# Side-chain changes in a minibinder against a CdiI immunity protein domain

The target was a CdiI immunity protein domain-containing protein from Gammaproteobacteria.

Target sequence: MANLVLVIDGLKIGTLSSPTYIPSFMNSLESLLVEEIYFCEKMDKDLFHEIIREGKLENENIFTLEETFDDFMKRCIRDRENFYFYFKLYEEHFFSYENITVNTPMIKIVSINKFVEFLNELKSYFQ

Starting binder sequence: NKLKKVVVFINQKENYYALILIYPNGDVVIFIDDDDGSARVVIKGDKIEIEKEGDIEVTEEFLEELLELLQ

In silico complex, binder last:
């Protein structure tokens, strides 16, 4: 157990006010790499923004992390080179969040190679 | 070796990520990966050890900026 947040472009996603079970968090991240439900053969930044603008991610490509991230809607798409992440703070939330506007999409594109390197490094501290 | 805090930085503009591990005794491990390479920084009390791979630049100012985001 440890207090864990993701910082994306200066915004803290998750909470440091309650501990996260890191082994389960890591398993959740690994599922994003392997599950075909997240895979899209061809994606890019402009298409991803259009999908969001059309509201199509509200009910599709859902992923979960640990309970400490349950205040956020979480969606992703994976293609051959990148993950395309979408986060949104729910209006009704349990914890407090600095500088995060409710119901406002936050978007991050992460190369799969960087994601794998990060996950392997994190795993090395829990062997 | 239970961790107290884990912080993951993903910065789109500078194309890097950082992983910061804080242990109950105050020891800090920082792993940084960017387009130029990677670095692991271990802070134990006043002692700082840096192991680099590639041409990554790790300055004291940069480390301070990362740690300030934990506040």
């Amino acid at each position: 157990m440890a207090n864990l947040v993701l910082v994306i472009d200066g915004l803290k996603i998750g909470t440091l006010s309650s501990p996260t079970y890191i082994p389960s968090f890591m398993n959740s991240l690994e599922s994003l790499l392997v599950e075909e439900i997240y895979f899209c053969e061809k994606m890019d930044k402009d298409l991803f923004h259009e999908i969001i603008r059309e509201g199509k991610l509200e009910n599709e490509n859902i992923f979960t992390l640990e309970e400490t991230f349950d205040d956020f809607m979480k969606r992703c798409i994976r293609d051959r080179e990148n993950f395309y992440f979408y986060f949104k703070l729910y209006e009704e939330h349990f914890f407090s969040y600095e500088n995060i506007t409710v119901n406002t999409p936050m978007i991050k594109i992460v190369s799969i190679n960087k994601f794998v390197e990060f996950l392997n490094e994190l795993k090395s501290y829990f062997q | 070796n239970k961790l107290k805090k884990v912080v993951v930085f993903i910065n789109q503009k500078e194309n890097y990520y950082a992983l910061i591990l804080i242990y109950p005794n105050g020891d800090v491990v920082i792993f940084i990966d960017d387009d130029d390479g990677s670095a692991r920084v271990v802070i134990k009390g006043d002692k700082i050890e840096i192991e680099k791979e590639g041409d990554i630049e790790v300055t004291e100012e940069f480390l301070e900026e990362l740690l300030e985001l934990l506040q």

All structures and effects on binding described here were computed, so they are a prediction model's plausible guesses and not measurements.

## Trial 1: Tyr17Lys

Tyr17, on the binder's second strand, was changed to lysine. The tyrosine had rested against Lys114, Glu117 and Phe118 of a target helix, hydrogen bonding to the backbone of the last two.

Binding was predicted to stay about the same, so the starting design was kept. The lysine still touched target Glu117 and Phe118 and formed salt bridges with Glu117 and Glu121, while binder Leu19 and Phe31 lost contact with Glu121. Gains and losses may have cancelled, and salt bridges exposed to water often add little.

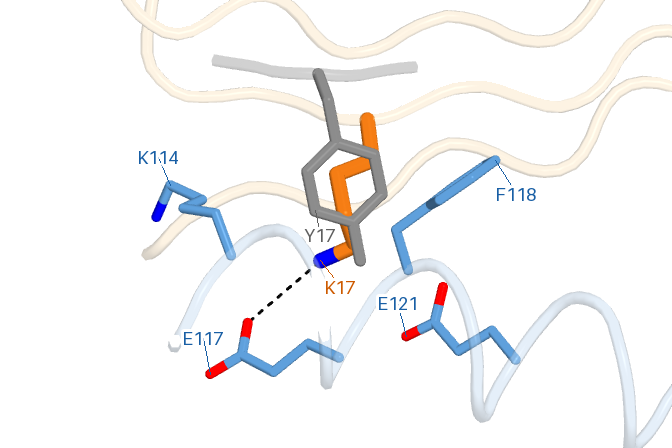
Tyr17Lys is shown with the old side chain in gray, the new one in orange, and target Lys114, Glu117, Phe118 and Glu121 in blue. Here and below, any dashes link polar atoms that lie close in one sampled model; a bond that most other predictions lack is treated as absent in the text.

## Trial 2: Lys13Arg

Arginine replaced Lys13, a binder loop residue that had only grazed target Asp9.

The change made no appreciable difference to predicted binding and was dropped. The arginine found no lasting partner on the target, which probably left its extra hydrogen-bonding capacity unused.

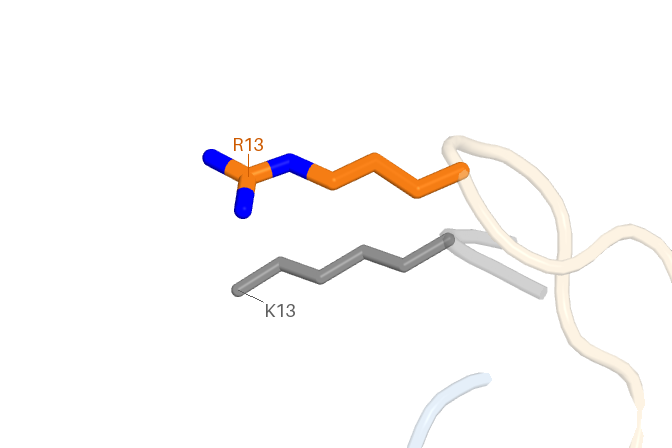
Lys13Arg is shown with no target residue near enough to draw.

## Trial 3: Val8Ala

Val8, on the binder's first strand, was trimmed to alanine. Its backbone had hydrogen bonded to those of target Val5 and Val7, as neighboring strands do in a sheet, and its side chain had touched target Leu6 and Phe118.

This was predicted to improve binding, and the variant became the best design so far. Alanine kept the strand pairing and the Phe118 contact but no longer reached Leu6, while binder Gln12 gained contact with target Val110. The smaller side chain may have let the two proteins settle together more comfortably.

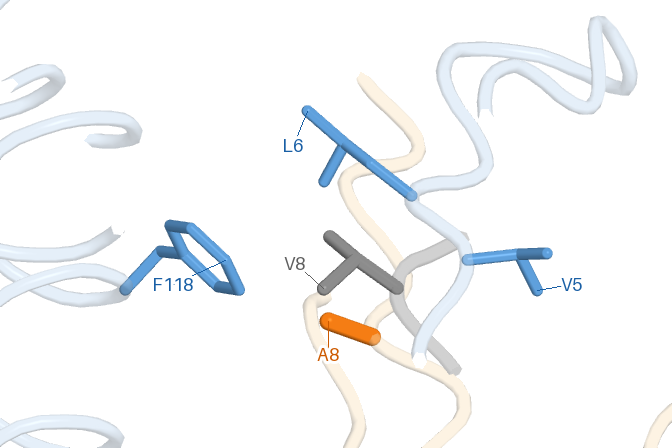
Val8Ala is shown beside target Val5, Leu6 and Phe118.

## Trial 4: Lys4Arg

Near the beginning of the binder's first strand, Lys4 became arginine. The lysine had been joined to target Asn3 by hydrogen bonding between their backbones.

Predicted binding was essentially unchanged, and lysine stayed. Arginine paired with Asn3 in the same way, as would be expected of a contact that did not involve the side chain.

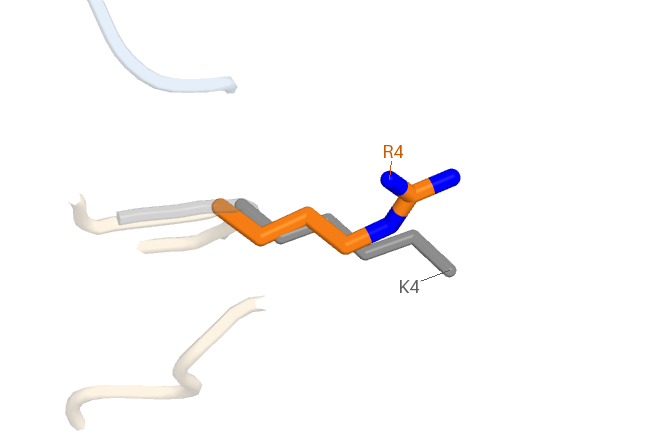
Lys4Arg appears without target residues, none being close enough to draw.

## Trial 5: Leu19Glu

Leu19, on the binder's second strand, was changed to glutamate. The leucine had nestled against Glu121, Leu122 and Tyr125 of the target helix.

The change was predicted to impair binding severely and was discarded. The binder could no longer be placed reliably on the target, so no new contacts could be read. A likely cause was the cost of burying a negative charge against greasy Leu122 and next to the equally negative Glu121.

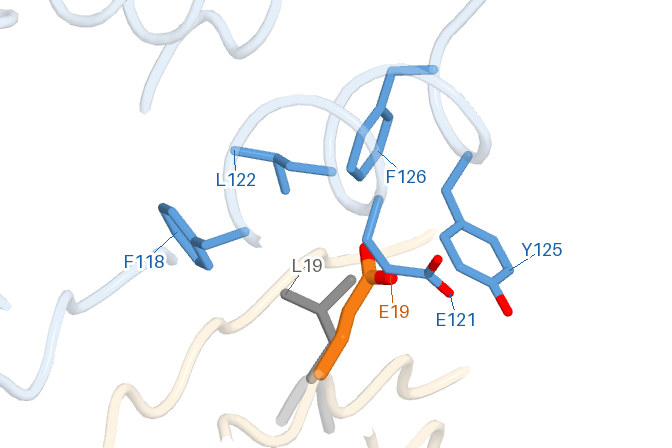
The Leu19Glu variant is laid onto the earlier design's pose, with target Phe118, Glu121, Leu122, Tyr125 and Phe126.

## Trial 6: Tyr17Ile

Isoleucine took the place of binder Tyr17. In the best design so far, this second-strand tyrosine had lain against target Glu117, Phe118 and Glu121.

Binding was predicted to improve greatly, and Ile17 was carried forward with Ala8. Isoleucine kept those contacts and also touched target Lys114. Elsewhere, binder Gln12 gained a hydrogen bond to target Ser111, binder Leu69 met target Val7, and binder Asp33 came near the like charge of target Glu121.

A compact, branched hydrophobic side chain probably fitted against Phe118 better than a bulky ring or a long, charged lysine. The comparison with lysine was imperfect, however, because that change had been made with Val8 still present.

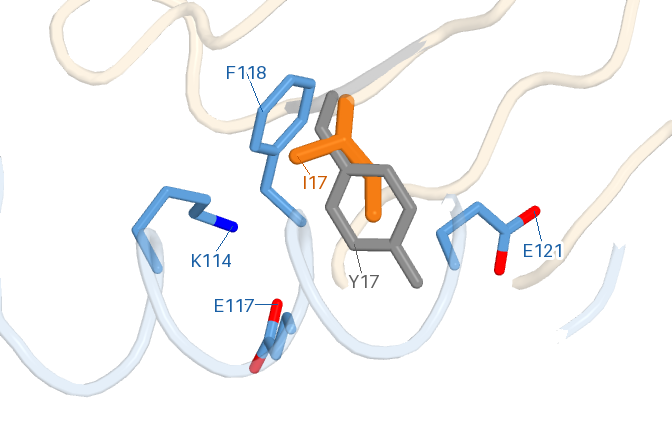
Tyr17Ile is shown against target Lys114, Glu117, Phe118 and Glu121.

## Trial 7: Asp33Arg

On the binder's third strand, Asp33 was changed to arginine, reversing its charge. The aspartate had sat close to negatively charged target Glu121.

Predicted binding hardly moved, and the change was not kept. Arginine did turn the like-charge pairing into a salt bridge with Glu121. Water may have screened both interactions enough that neither mattered much.

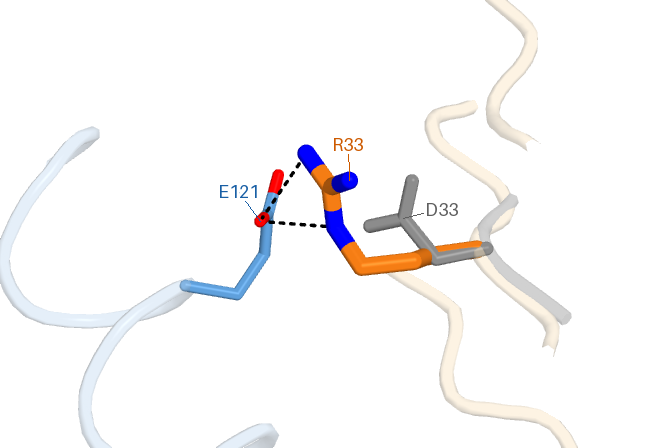
Asp33Arg is shown with target Glu121.

## Trial 8: Asp33His

The same binder aspartate, still near target Glu121, was replaced by histidine, which is mostly uncharged at neutral pH.

This too was predicted to leave binding about as it was, so Asp33 remained. Histidine made no consistent contact with the target. Similar results for negative, positive and largely neutral side chains suggested that charge here counted for little.

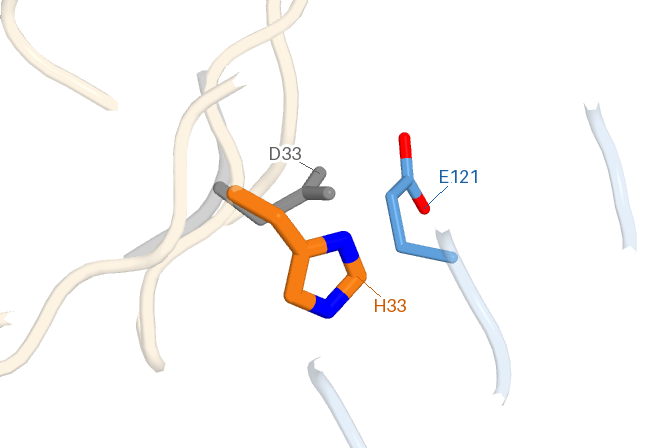
Asp33His is shown with target Glu121.

## Trial 9: Phe9Val

Phe9, on the binder's first strand, became valine. The phenylalanine had leaned on Val7 in the adjacent target strand.

The change was predicted to improve binding, and Val9 joined Ala8 and Ile17 in the best design so far. Valine preserved the contact with target Val7, and binder Gln12 now rested against target Ser111 as well as hydrogen bonding to it. These contacts did not fully explain the gain. Valine branches at its beta carbon and favors an extended backbone, so it may have steadied the paired strand.

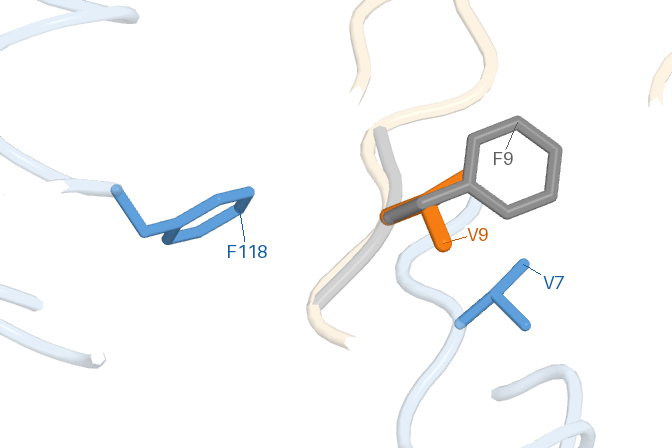
Phe9Val is shown near target Val7 and Phe118.

## Trial 10: Lys13Tyr

Tyrosine was substituted for Lys13 in the binder loop. By this stage the lysine touched target Asp9, hydrogen bonded to it through its own backbone, and lay near the like charge of target Lys108.

The predicted effect on binding was negligible, and lysine was retained. Tyrosine kept the backbone hydrogen bond but lost both the packing against Asp9 and the like-charge pairing with Lys108, possibly an even trade.

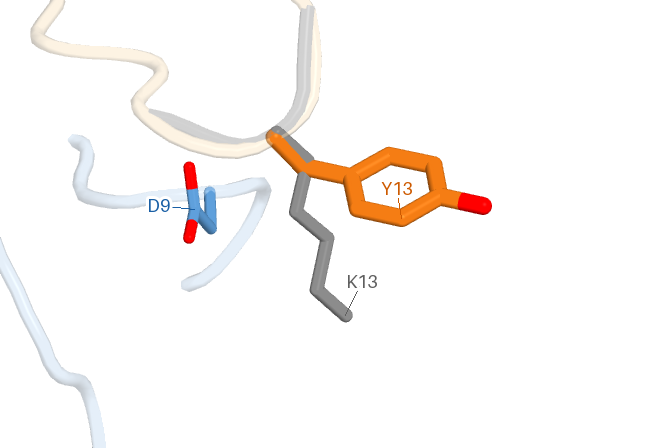
Lys13Tyr is shown beside target Asp9.

## Trial 11: Leu3Val

Leu3, in the loop before the binder's first strand, was shortened to valine. It had been in contact with target Phe126.

Binding was predicted to be much the same, and the change was set aside. Valine only brushed target Met1, Ala2 and Phe126. Binder Lys5 also lost touch with target Leu16, as did binder Leu21 with target Tyr125, which suggested that these contacts contributed little.

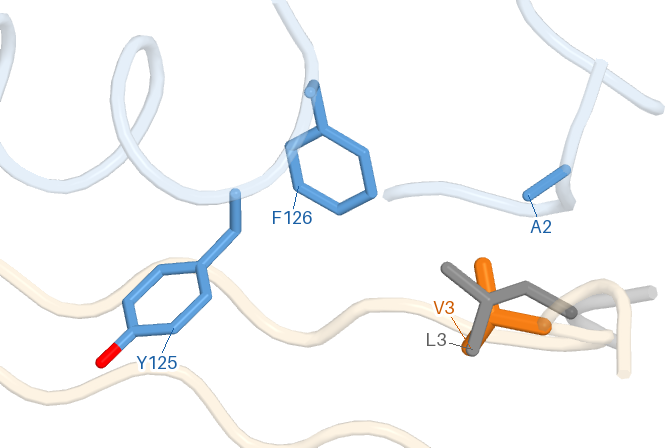
Leu3Val is shown with target Ala2, Tyr125 and Phe126.

## Trial 12: Leu70Ser

In the binder's helix, Leu70 was changed to the small, polar serine. The leucine had made only glancing contact with target Leu16.

Predicted binding held level, so Leu70 stayed. Serine skimmed Leu16 just as lightly, and binder Gln12 lost its packing against target Ser111. With so little contact at position 70, there was presumably little hydrophobic burial to give up.

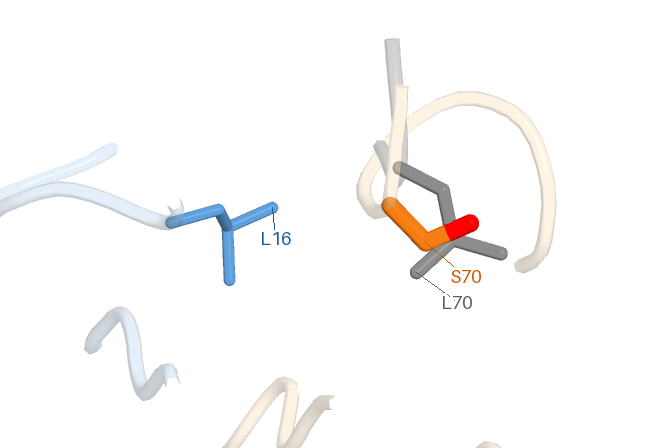
Leu70Ser is shown near target Leu16.

## Trial 13: Ala8Lys

Lysine replaced Ala8 on the binder's first strand. The alanine had paired with the backbone of target Val5 and Val7 and touched target Phe118.

The change was predicted to impair binding and was rejected. The binder adopted a different pose, in which Lys8 had no persistent target contact. A site that preferred alanine to valine probably had no room for a long side chain, especially a charged one.

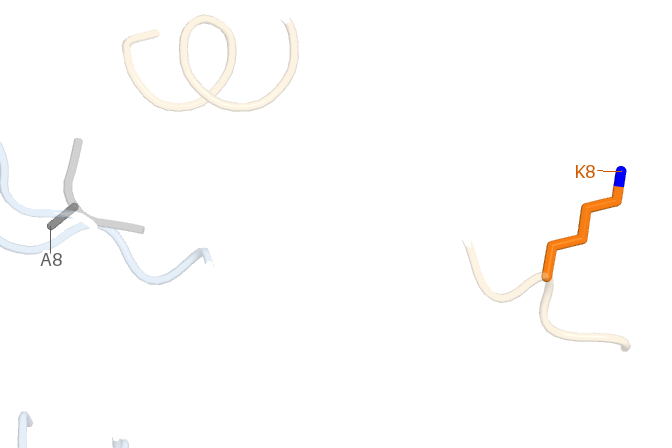
Ala8Lys is shown with the old binder laid onto the new pose and no target residue close enough to draw.

## Trial 14: Lys13Arg

Binder Lys13 was again changed to arginine, now alongside Ala8, Val9 and Ile17. Here the loop lysine had lain against target Asp9, bonded to it through its backbone, with target Lys108 nearby.

Once more, predicted binding was about equal and lysine was kept. Arginine preserved both the hydrogen bond and the packing with Asp9. Since lysine, tyrosine and arginine all fared alike, the identity of this side chain seemed unimportant.

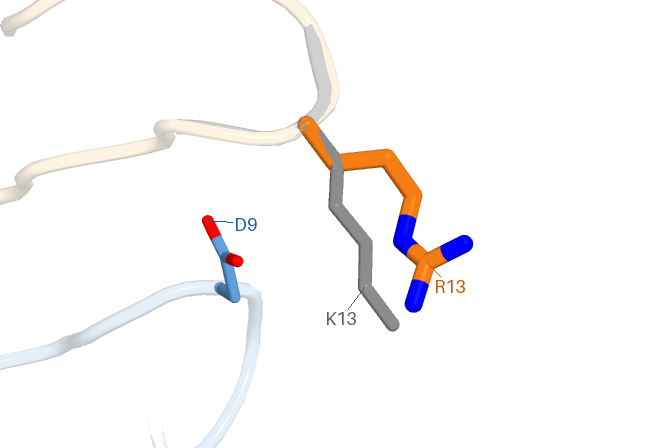
Lys13Arg is shown beside target Asp9.

## Trial 15: Ile10Glu

Ile10, on the binder's first strand, became glutamate. Its backbone had paired with target Val7 and Asp9, while its side chain sat against target Val110 and Phe118.

Glutamate was predicted to impair binding, so isoleucine remained. The binder shifted to another pose, and Glu10 made no regular contact with the target. The nonpolar Val110 and Phe118 probably offered a carboxylate nothing to replace the water it would have had to shed.

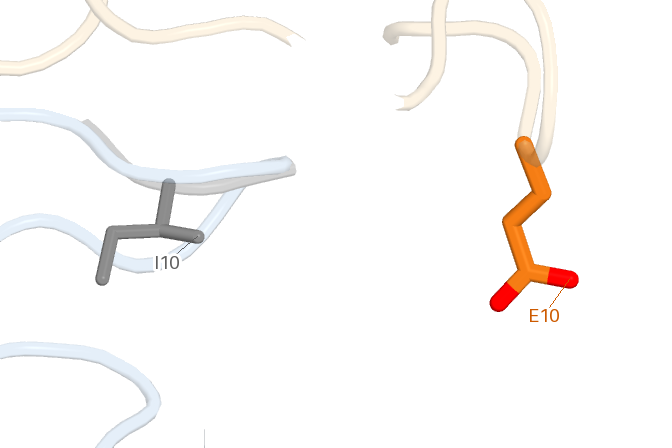
For Ile10Glu, the old binder is overlaid on the new pose, with no target residue in drawing range.

## Trial 16: Gln12Lys

Gln12, in the loop after the binder's first strand, was changed to lysine. The glutamine had touched target Val110 and Ser111 and hydrogen bonded to both the backbone and side chain of Ser111. Its own backbone had bonded to target Asp9.

Binding was predicted to be greatly impaired, and the change was discarded. Lysine held no stable contact with the target, and binder Ile10 lost contact with target Val110. Glutamine's neutral amide can both donate and accept hydrogen bonds, whereas lysine's charged tip can only donate, so lysine probably could not anchor the loop at Ser111.

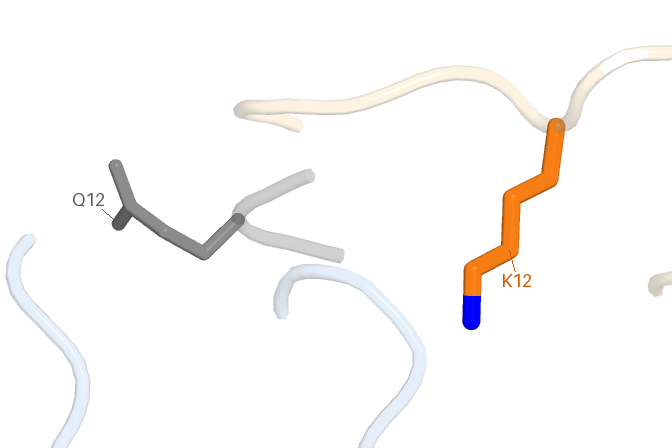
Gln12Lys is shown with the old binder superimposed on the new pose and no target residue near enough to include.

## Trial 17: Val6Asn

Asparagine replaced Val6 on the binder's first strand. The valine had paired with the backbone of target Asn3 and Val5 and tucked its side chain against target Leu4 and Phe126.

This was predicted to impair binding sharply, and valine was kept. The pose changed, leaving Asn6 without a sustained target contact. Although similar in size to valine, asparagine is polar and less suited to strands, so it may have upset both the hydrophobic packing and the backbone pairing.

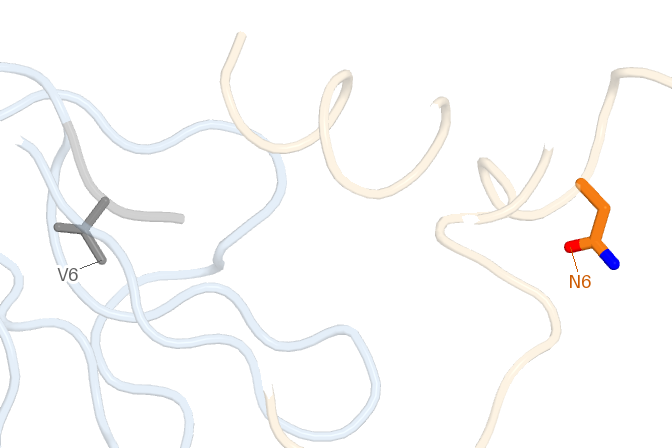
Val6Asn is shown with the old binder placed on the new pose and no target residue close enough to appear.

## The best design and what this target wants

The best design overall came from trial 9 and carried Val8Ala, Phe9Val and Tyr17Ile. It was predicted to bind far better than the starting design, and its interface was modelled with confidence.

Final binder sequence: NKLKKVVAVINQKENYIALILIYPNGDVVIFIDDDDGSARVVIKGDKIEIEKEGDIEVTEEFLEELLELLQ

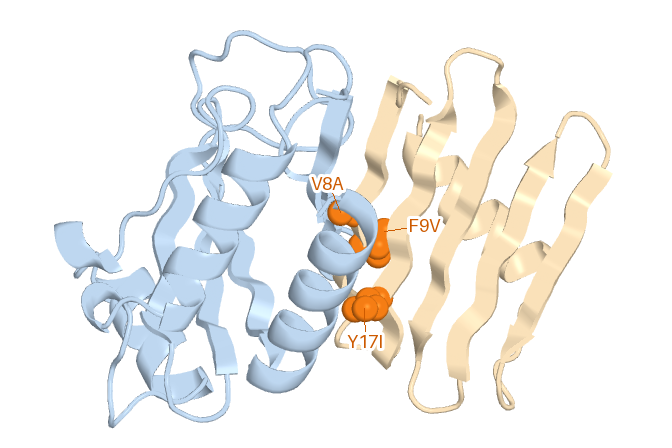
The whole final complex is shown with the target in pale blue, the binder in pale orange, and the side chains that differ from the start as orange spheres.

The predictions favored a binder strand that paired with the target backbone from Asn3 to Asp9, using binder positions 4, 6, 8 and 10. Along it, they preferred hydrophobic Val6 and Ile10, a small alanine at position 8, and valine over phenylalanine at position 9. Against the target helix, they favored the aliphatic binder residues Ile17 and Leu19, and in the loop between the strands, Gln12 with its hydrogen bonding to target Ser111.

The predictions argued against a polar side chain at binder position 6 and against the charged ones tried at positions 8, 10, 12 and 19. Binder positions 3, 4, 13, 33 and 70 tolerated the changes tested, and new salt bridges to the target's helical glutamates brought no clear gain. Predicted binding improved where a smaller nonpolar side chain replaced a bulkier one while staying in contact with the target.